# Editing a minibinder against ATP synthase subunit delta

The target, ATP synthase subunit delta from Thermotoga neapolitana: MKLSAVAGRYARAFLNIAIENEKEDEYLRFLDFVCNVYESNKDLFDNPVVKPEKKVTLIKSVLEEFGEEMDEFQERFLMLLFERKRQKLLRNIHELFEYEKILSEQKVPADLRIAHVPKEEELTLLRKFIRKYALKDPVFKTTVDESLIAGAVVEFEGFRLDTTVQGRLKRLSQETLKRGEMS

The starting binder, a miniprotein of 65 residues: NEEEEDSIEGIRERIKNGKSFSSEPLKFSFELPPGLSYAERISLTATLAVQAYPELRPFAVKLNQ

The site was a largely helical surface of the target. The binder's second helix lay against target Ala13, Ile17, Phe73 and Phe77, with charged residues around the rim. A long binder loop crossed target Thr57 and Ser61, and the third helix covered target Val37, Leu44, Leu58, Val62 and Phe66.

None of these binders was made or assayed, so every structure and binding effect is a prediction. Each mutant was built from the best design so far, the incumbent, and compared with it.

## Ile15 to Asp

The Ile15 to Asp mutant was a drop, predicted to bind far worse. In the second helix, Ile15 had nestled against target Ile17, Phe73 and Phe77, its backbone hydrogen bonded to target Arg76. Aspartate kept none of this, and binder Glu5 and Asp6 lost their salt bridges too. A short, charged side chain was probably a poor partner for so greasy a patch.

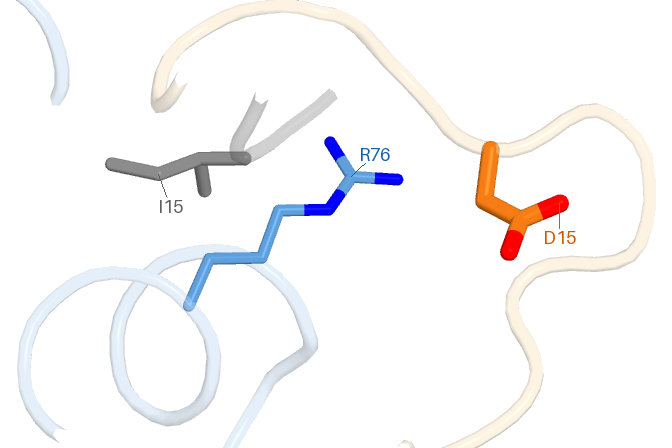
Ile15 to Asp near target Arg76, with the old binder laid onto the new pose, the old side chain gray, the new one orange and target residues blue. Only one of the repeated predictions is pictured each time, with dashes for its possible hydrogen bonds; only those that persist from model to model count as bonds in the text.

## Ile11 to Val

Our calculations indicated that Ile11 to Val was about neutral toward complex formation. One turn earlier on that helix, valine kept target Tyr10 and Ala13 and exchanged target Arg9 for Leu80. A slightly smaller branched hydrophobe apparently served equally well, and the incumbent stayed.

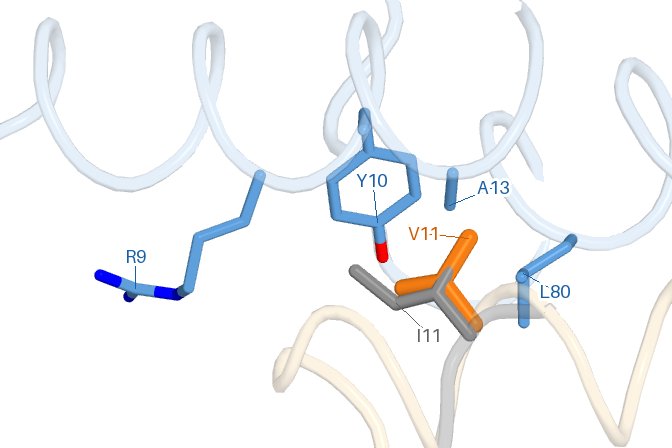
Ile11 to Val beside target Arg9, Tyr10, Ala13 and Leu80.

## Val50 to Ala

For the Val50 to Ala mutant, predicted affinity rose, and it became the incumbent. In the third helix, valine had touched target Leu44 and Leu58, while alanine kept only Leu58. However, binder Leu56 now reached that leucine too, and the backbone of binder Val61 hydrogen bonded to target Asn41. Removing bulk may have let the neighboring loop settle closer.

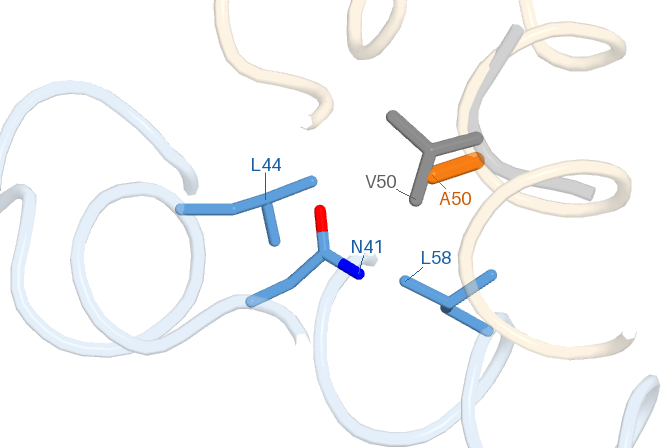
Val50 to Ala with target Asn41, Leu44 and Leu58.

## Ser7 to Gln, Ile15 to Val, Lys19 to Gln and Glu24 to His

As a result of Ser7 to Gln, Ile15 to Val, Lys19 to Gln and Glu24 to His, predicted affinity was lost. Loop positions 19 and 24 stayed peripheral, while Gln7 gained contact with target Leu80 and a hydrogen bond to target Arg84. Val15 still met target Phe73 but no longer Ile17 or Phe77, and binder Asp6 lost its salt bridges. An underfilled patch at position 15 was a plausible cause, though no edit was isolated.

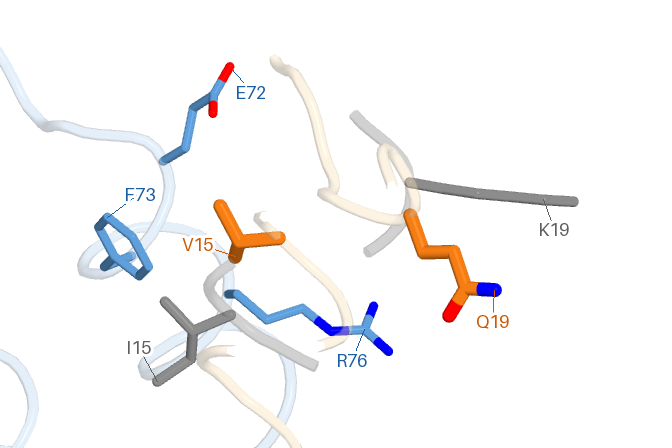
Ile15 to Val and Lys19 to Gln near target Glu72, Phe73 and Arg76, with the old binder laid onto the new pose.

## Asp6 to Ala

We checked Asp6 to Ala computationally, and it looked like a wash. In the first helix, aspartate had formed salt bridges with target Arg84 and Arg86, whereas alanine only grazed target Arg9. Water competes for exposed charges, which may explain why those pairs were dispensable.

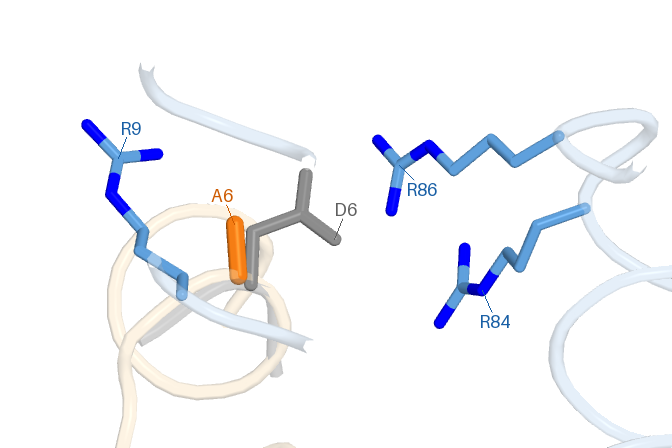
Asp6 to Ala with target Arg9, Arg84 and Arg86.

## Ala49 to Leu

The Ala49 to Leu mutant brought no predicted gain and no loss. Alanine had scarcely reached the target from the third helix, and leucine extended to target Ser61 and Val62. Meanwhile, binder Phe28 left that serine and binder Ala46 left target Val37, so the changes may have canceled. The edit was not kept here.

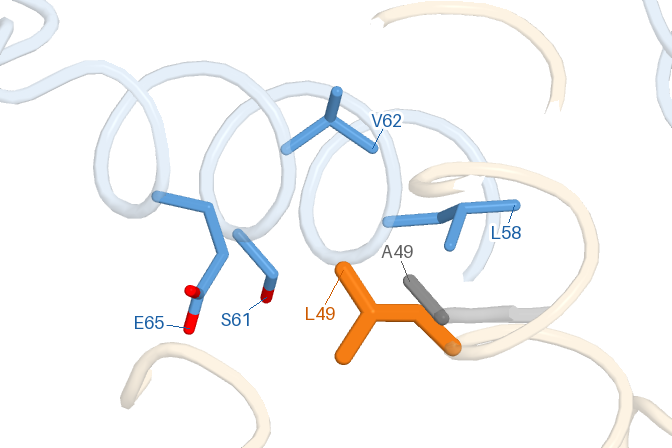
Ala49 to Leu among target Leu58, Ser61, Val62 and Glu65.

## Ile8 to Tyr, Ile11 to Tyr, Arg41 to Ile and Glu55 to Tyr

Our calculations indicated that Ile8 to Tyr, Ile11 to Tyr, Arg41 to Ile and Glu55 to Tyr together strongly disfavored complex formation. Both isoleucines had sat against target Ala13, Arg41 against target Phe66, and Glu55 had paired with target Lys54. The mutant could not be placed reliably, so its contacts were unknown. The rings at 8 and 11 may have crowded the helix, but any of the edits could have been responsible.

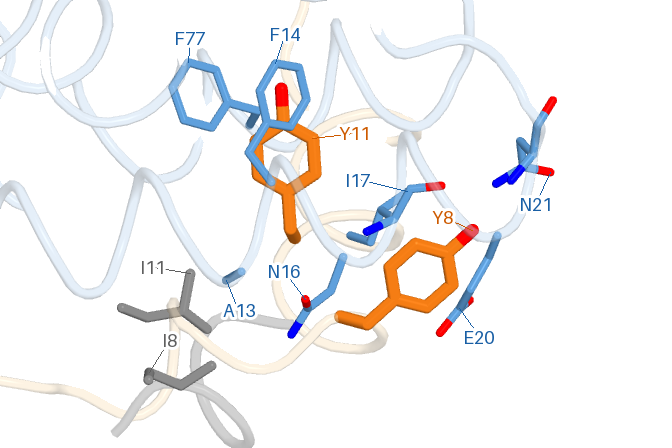
Ile8 to Tyr and Ile11 to Tyr near target Ala13, Phe14, Ile17 and Phe77, with the mutant laid onto the earlier design's pose.

## Arg12 to Tyr

For the Arg12 to Tyr mutant, computed affinity stayed level. In the binder's second helix, Arg12 had touched target Ile17 and formed a salt bridge with target Glu20. Tyrosine lay along target Asn16, Ile17 and Glu20, replacing the bridge with a hydrogen bond. That seemed an even trade, and the incumbent stood.

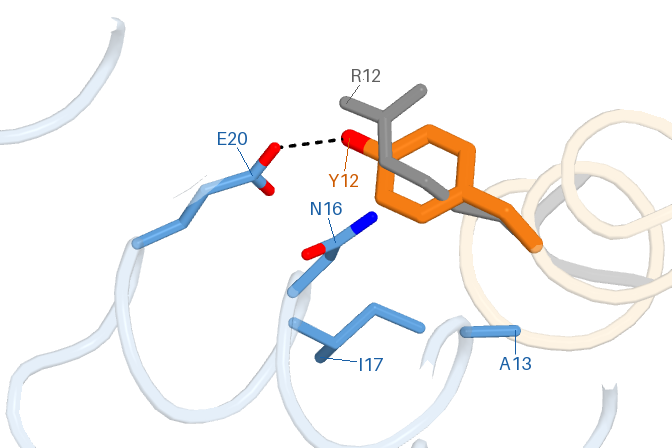
Arg12 to Tyr beside target Ala13, Asn16, Ile17 and Glu20.

## Arg12 to Gln

With binder Arg12 to Gln, predicted affinity was neither gained nor lost. Glutamine gave up target Ile17 and Glu20, instead touching target Ala13 and hydrogen bonding to target Asn16. This position evidently had several workable partners and no need for a charge.

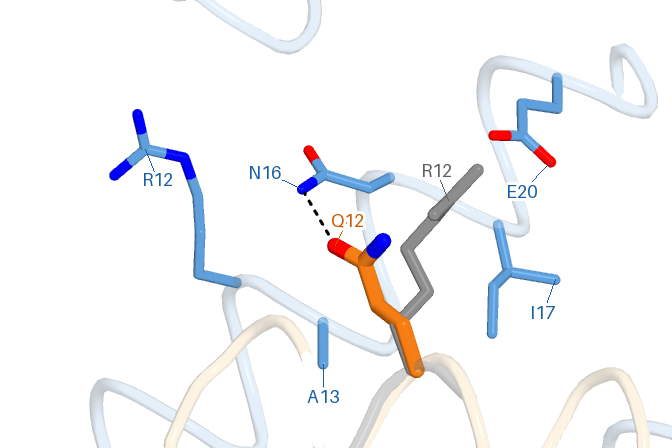
Binder Arg12 to Gln with target Arg12, Ala13, Asn16, Ile17 and Glu20.

## Phe21 to Gln

We modelled Phe21 to Gln, and it looked like a draw. From the long loop, the ring had rested on target Glu53, Val56, Glu75 and Met79, and glutamine hardly engaged that surface. The contacts did not explain why losing them cost so little.

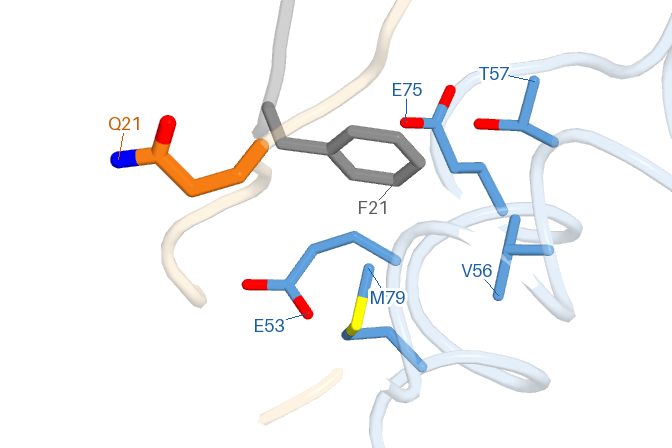
Phe21 to Gln near target Glu53, Val56, Thr57, Glu75 and Met79.

## Phe28 to Tyr, Tyr38 to Gly, Ala50 to Val and Ala60 to Leu

The mutant with Phe28 to Tyr, Tyr38 to Gly, Ala50 to Val and Ala60 to Leu was one to discard, with far weaker predicted binding. Position 28 lost target Ser61, position 38 lost target Phe66, and Leu60 found no stable partner. Val50 regained target Leu44, but binder Thr47 and Val61 lost their hydrogen bonds to target Asn41. Valine had already fared worse than alanine at 50, and glycine may have loosened the third helix, though the blame could not be divided.

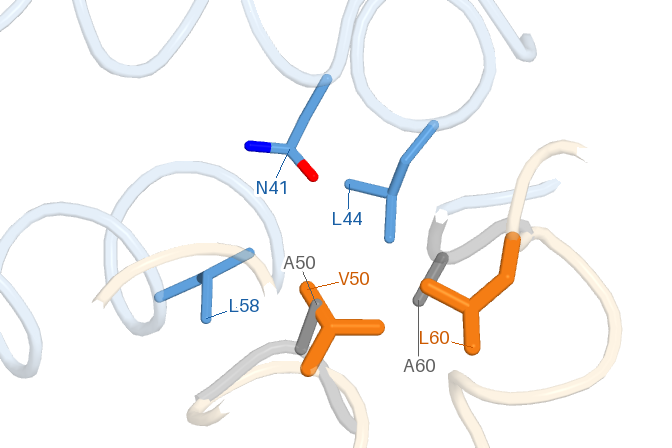
Ala50 to Val and Ala60 to Leu near target Asn41, Leu44 and Leu58.

## Asp6 to Asn, Arg12 to Tyr, Ala39 to Lys and Ala49 to Leu

Our calculations indicated that Asp6 to Asn, Arg12 to Tyr, Ala39 to Lys and Ala49 to Leu together favored complex formation, and all were carried into the new incumbent. Asn6 hydrogen bonded to target Arg84 and Arg86 in place of the salt bridges, and Tyr12 and Leu49 repeated their earlier contacts. Lys39 reached from the third helix to target Asn36, which alanine had only brushed. Binder Leu26 also settled onto target Thr57, Leu58 and Ser61. Tyr12 and Leu49 had each been neutral alone, so the gain could have come from the other edits or from the combination.

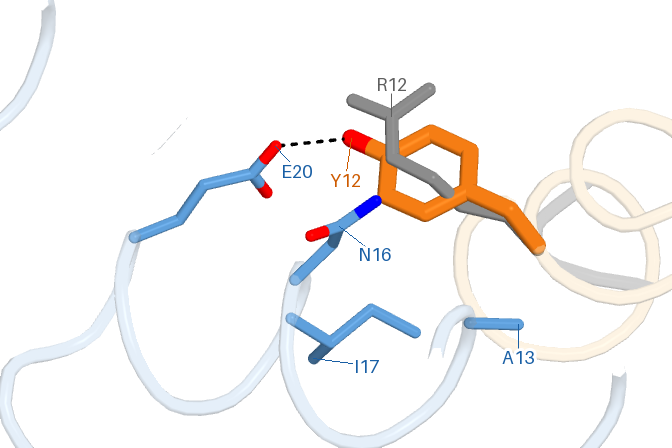
Arg12 to Tyr, one edit in this mutant, beside target Ala13, Asn16, Ile17 and Glu20.

## Tyr12 to Arg, Lys39 to Ala, Leu49 to Ala and Ala50 to Ile

For the mutant with Tyr12 to Arg, Lys39 to Ala, Leu49 to Ala and Ala50 to Ile, predicted affinity fell. Binder Arg12 recovered its bridge to target Glu20, while positions 39 and 49 withdrew from the surface. Ile50 pressed against target Asn41, Leu44 and Leu58, and binder Leu56 lost its hold on Leu58. This fitted the idea that bulk at 50 displaces the loop, although the reversions may also have mattered.

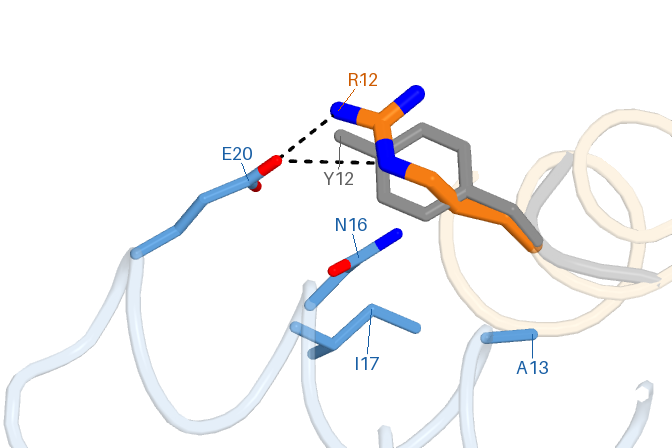
Tyr12 to Arg, one edit in this mutant, with target Ala13, Asn16, Ile17 and Glu20.

## Val61 to Lys

Val61 to Lys left predicted affinity about where it was, and the incumbent remained. Lysine lost valine's packing against target Asn41 but kept the backbone hydrogen bond to it. The main chain probably mattered more than the side chain at this loop position.

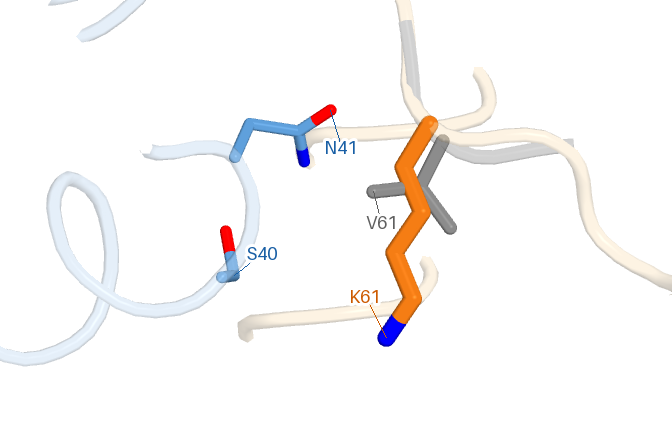
Val61 to Lys beside target Ser40 and Asn41.

## Tyr12 to Arg

We checked Tyr12 to Arg alone by computation, and it looked like a wash. Arginine gave up target Asn16 and restored the salt bridge to target Glu20, while coming near the like charge of target Lys132. The incumbent was kept, but its advantage apparently did not depend on tyrosine.

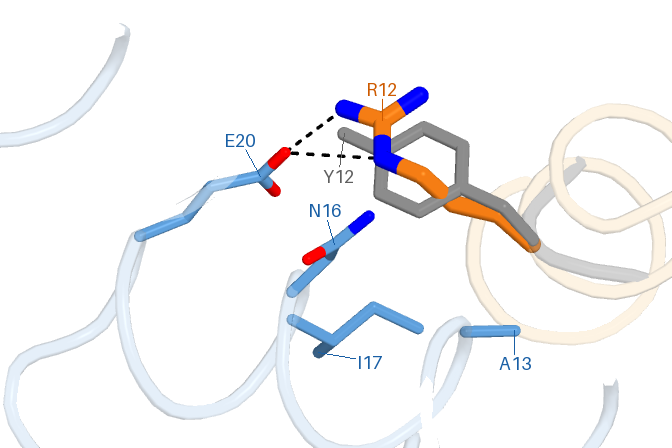
Tyr12 to Arg beside target Ala13, Asn16, Ile17 and Glu20.

## The resulting design and the target's preferences

The best design overall carried Asp6 to Asn, Arg12 to Tyr, Ala39 to Lys, Ala49 to Leu and Val50 to Ala. It was predicted to bind far better than the start, with a confidently modelled interface.

Its sequence: NEEEENSIEGIYERIKNGKSFSSEPLKFSFELPPGLSYKERISLTATLLAQAYPELRPFAVKLNQ

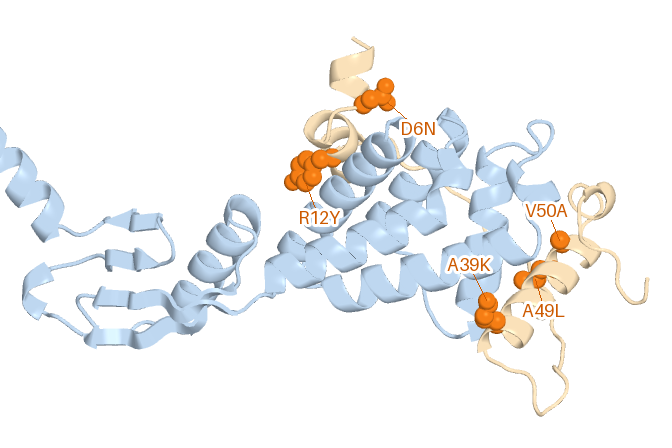
The whole final complex, with the target pale blue, the binder pale orange and the side chains that differ from the start as orange spheres.

The predictions favored a hydrophobic face on the binder's second helix: isoleucine at 15 against target Ile17, Phe73 and Phe77, and isoleucine or valine at 11 beside target Ala13. On the third helix, they favored a small residue at 50, apparently leaving room for binder Leu56 and the backbone of Val61. Binder Leu26, Tyr38, Ile42, Thr45 and Phe59 also carried the modelled interface, though none was tested alone. Asn6, Lys39 and Leu49 were supported only as part of a group.

Binder positions 6, 12, 21 and 61 tolerated quite different side chains, and the salt bridges at 6 and 12 were optional. The predictions argued most clearly against aspartate at 15 and valine at 50. From combined edits only, they also cautioned against valine at 15, isoleucine at 50, tyrosines at 8 and 11, and glycine at 38.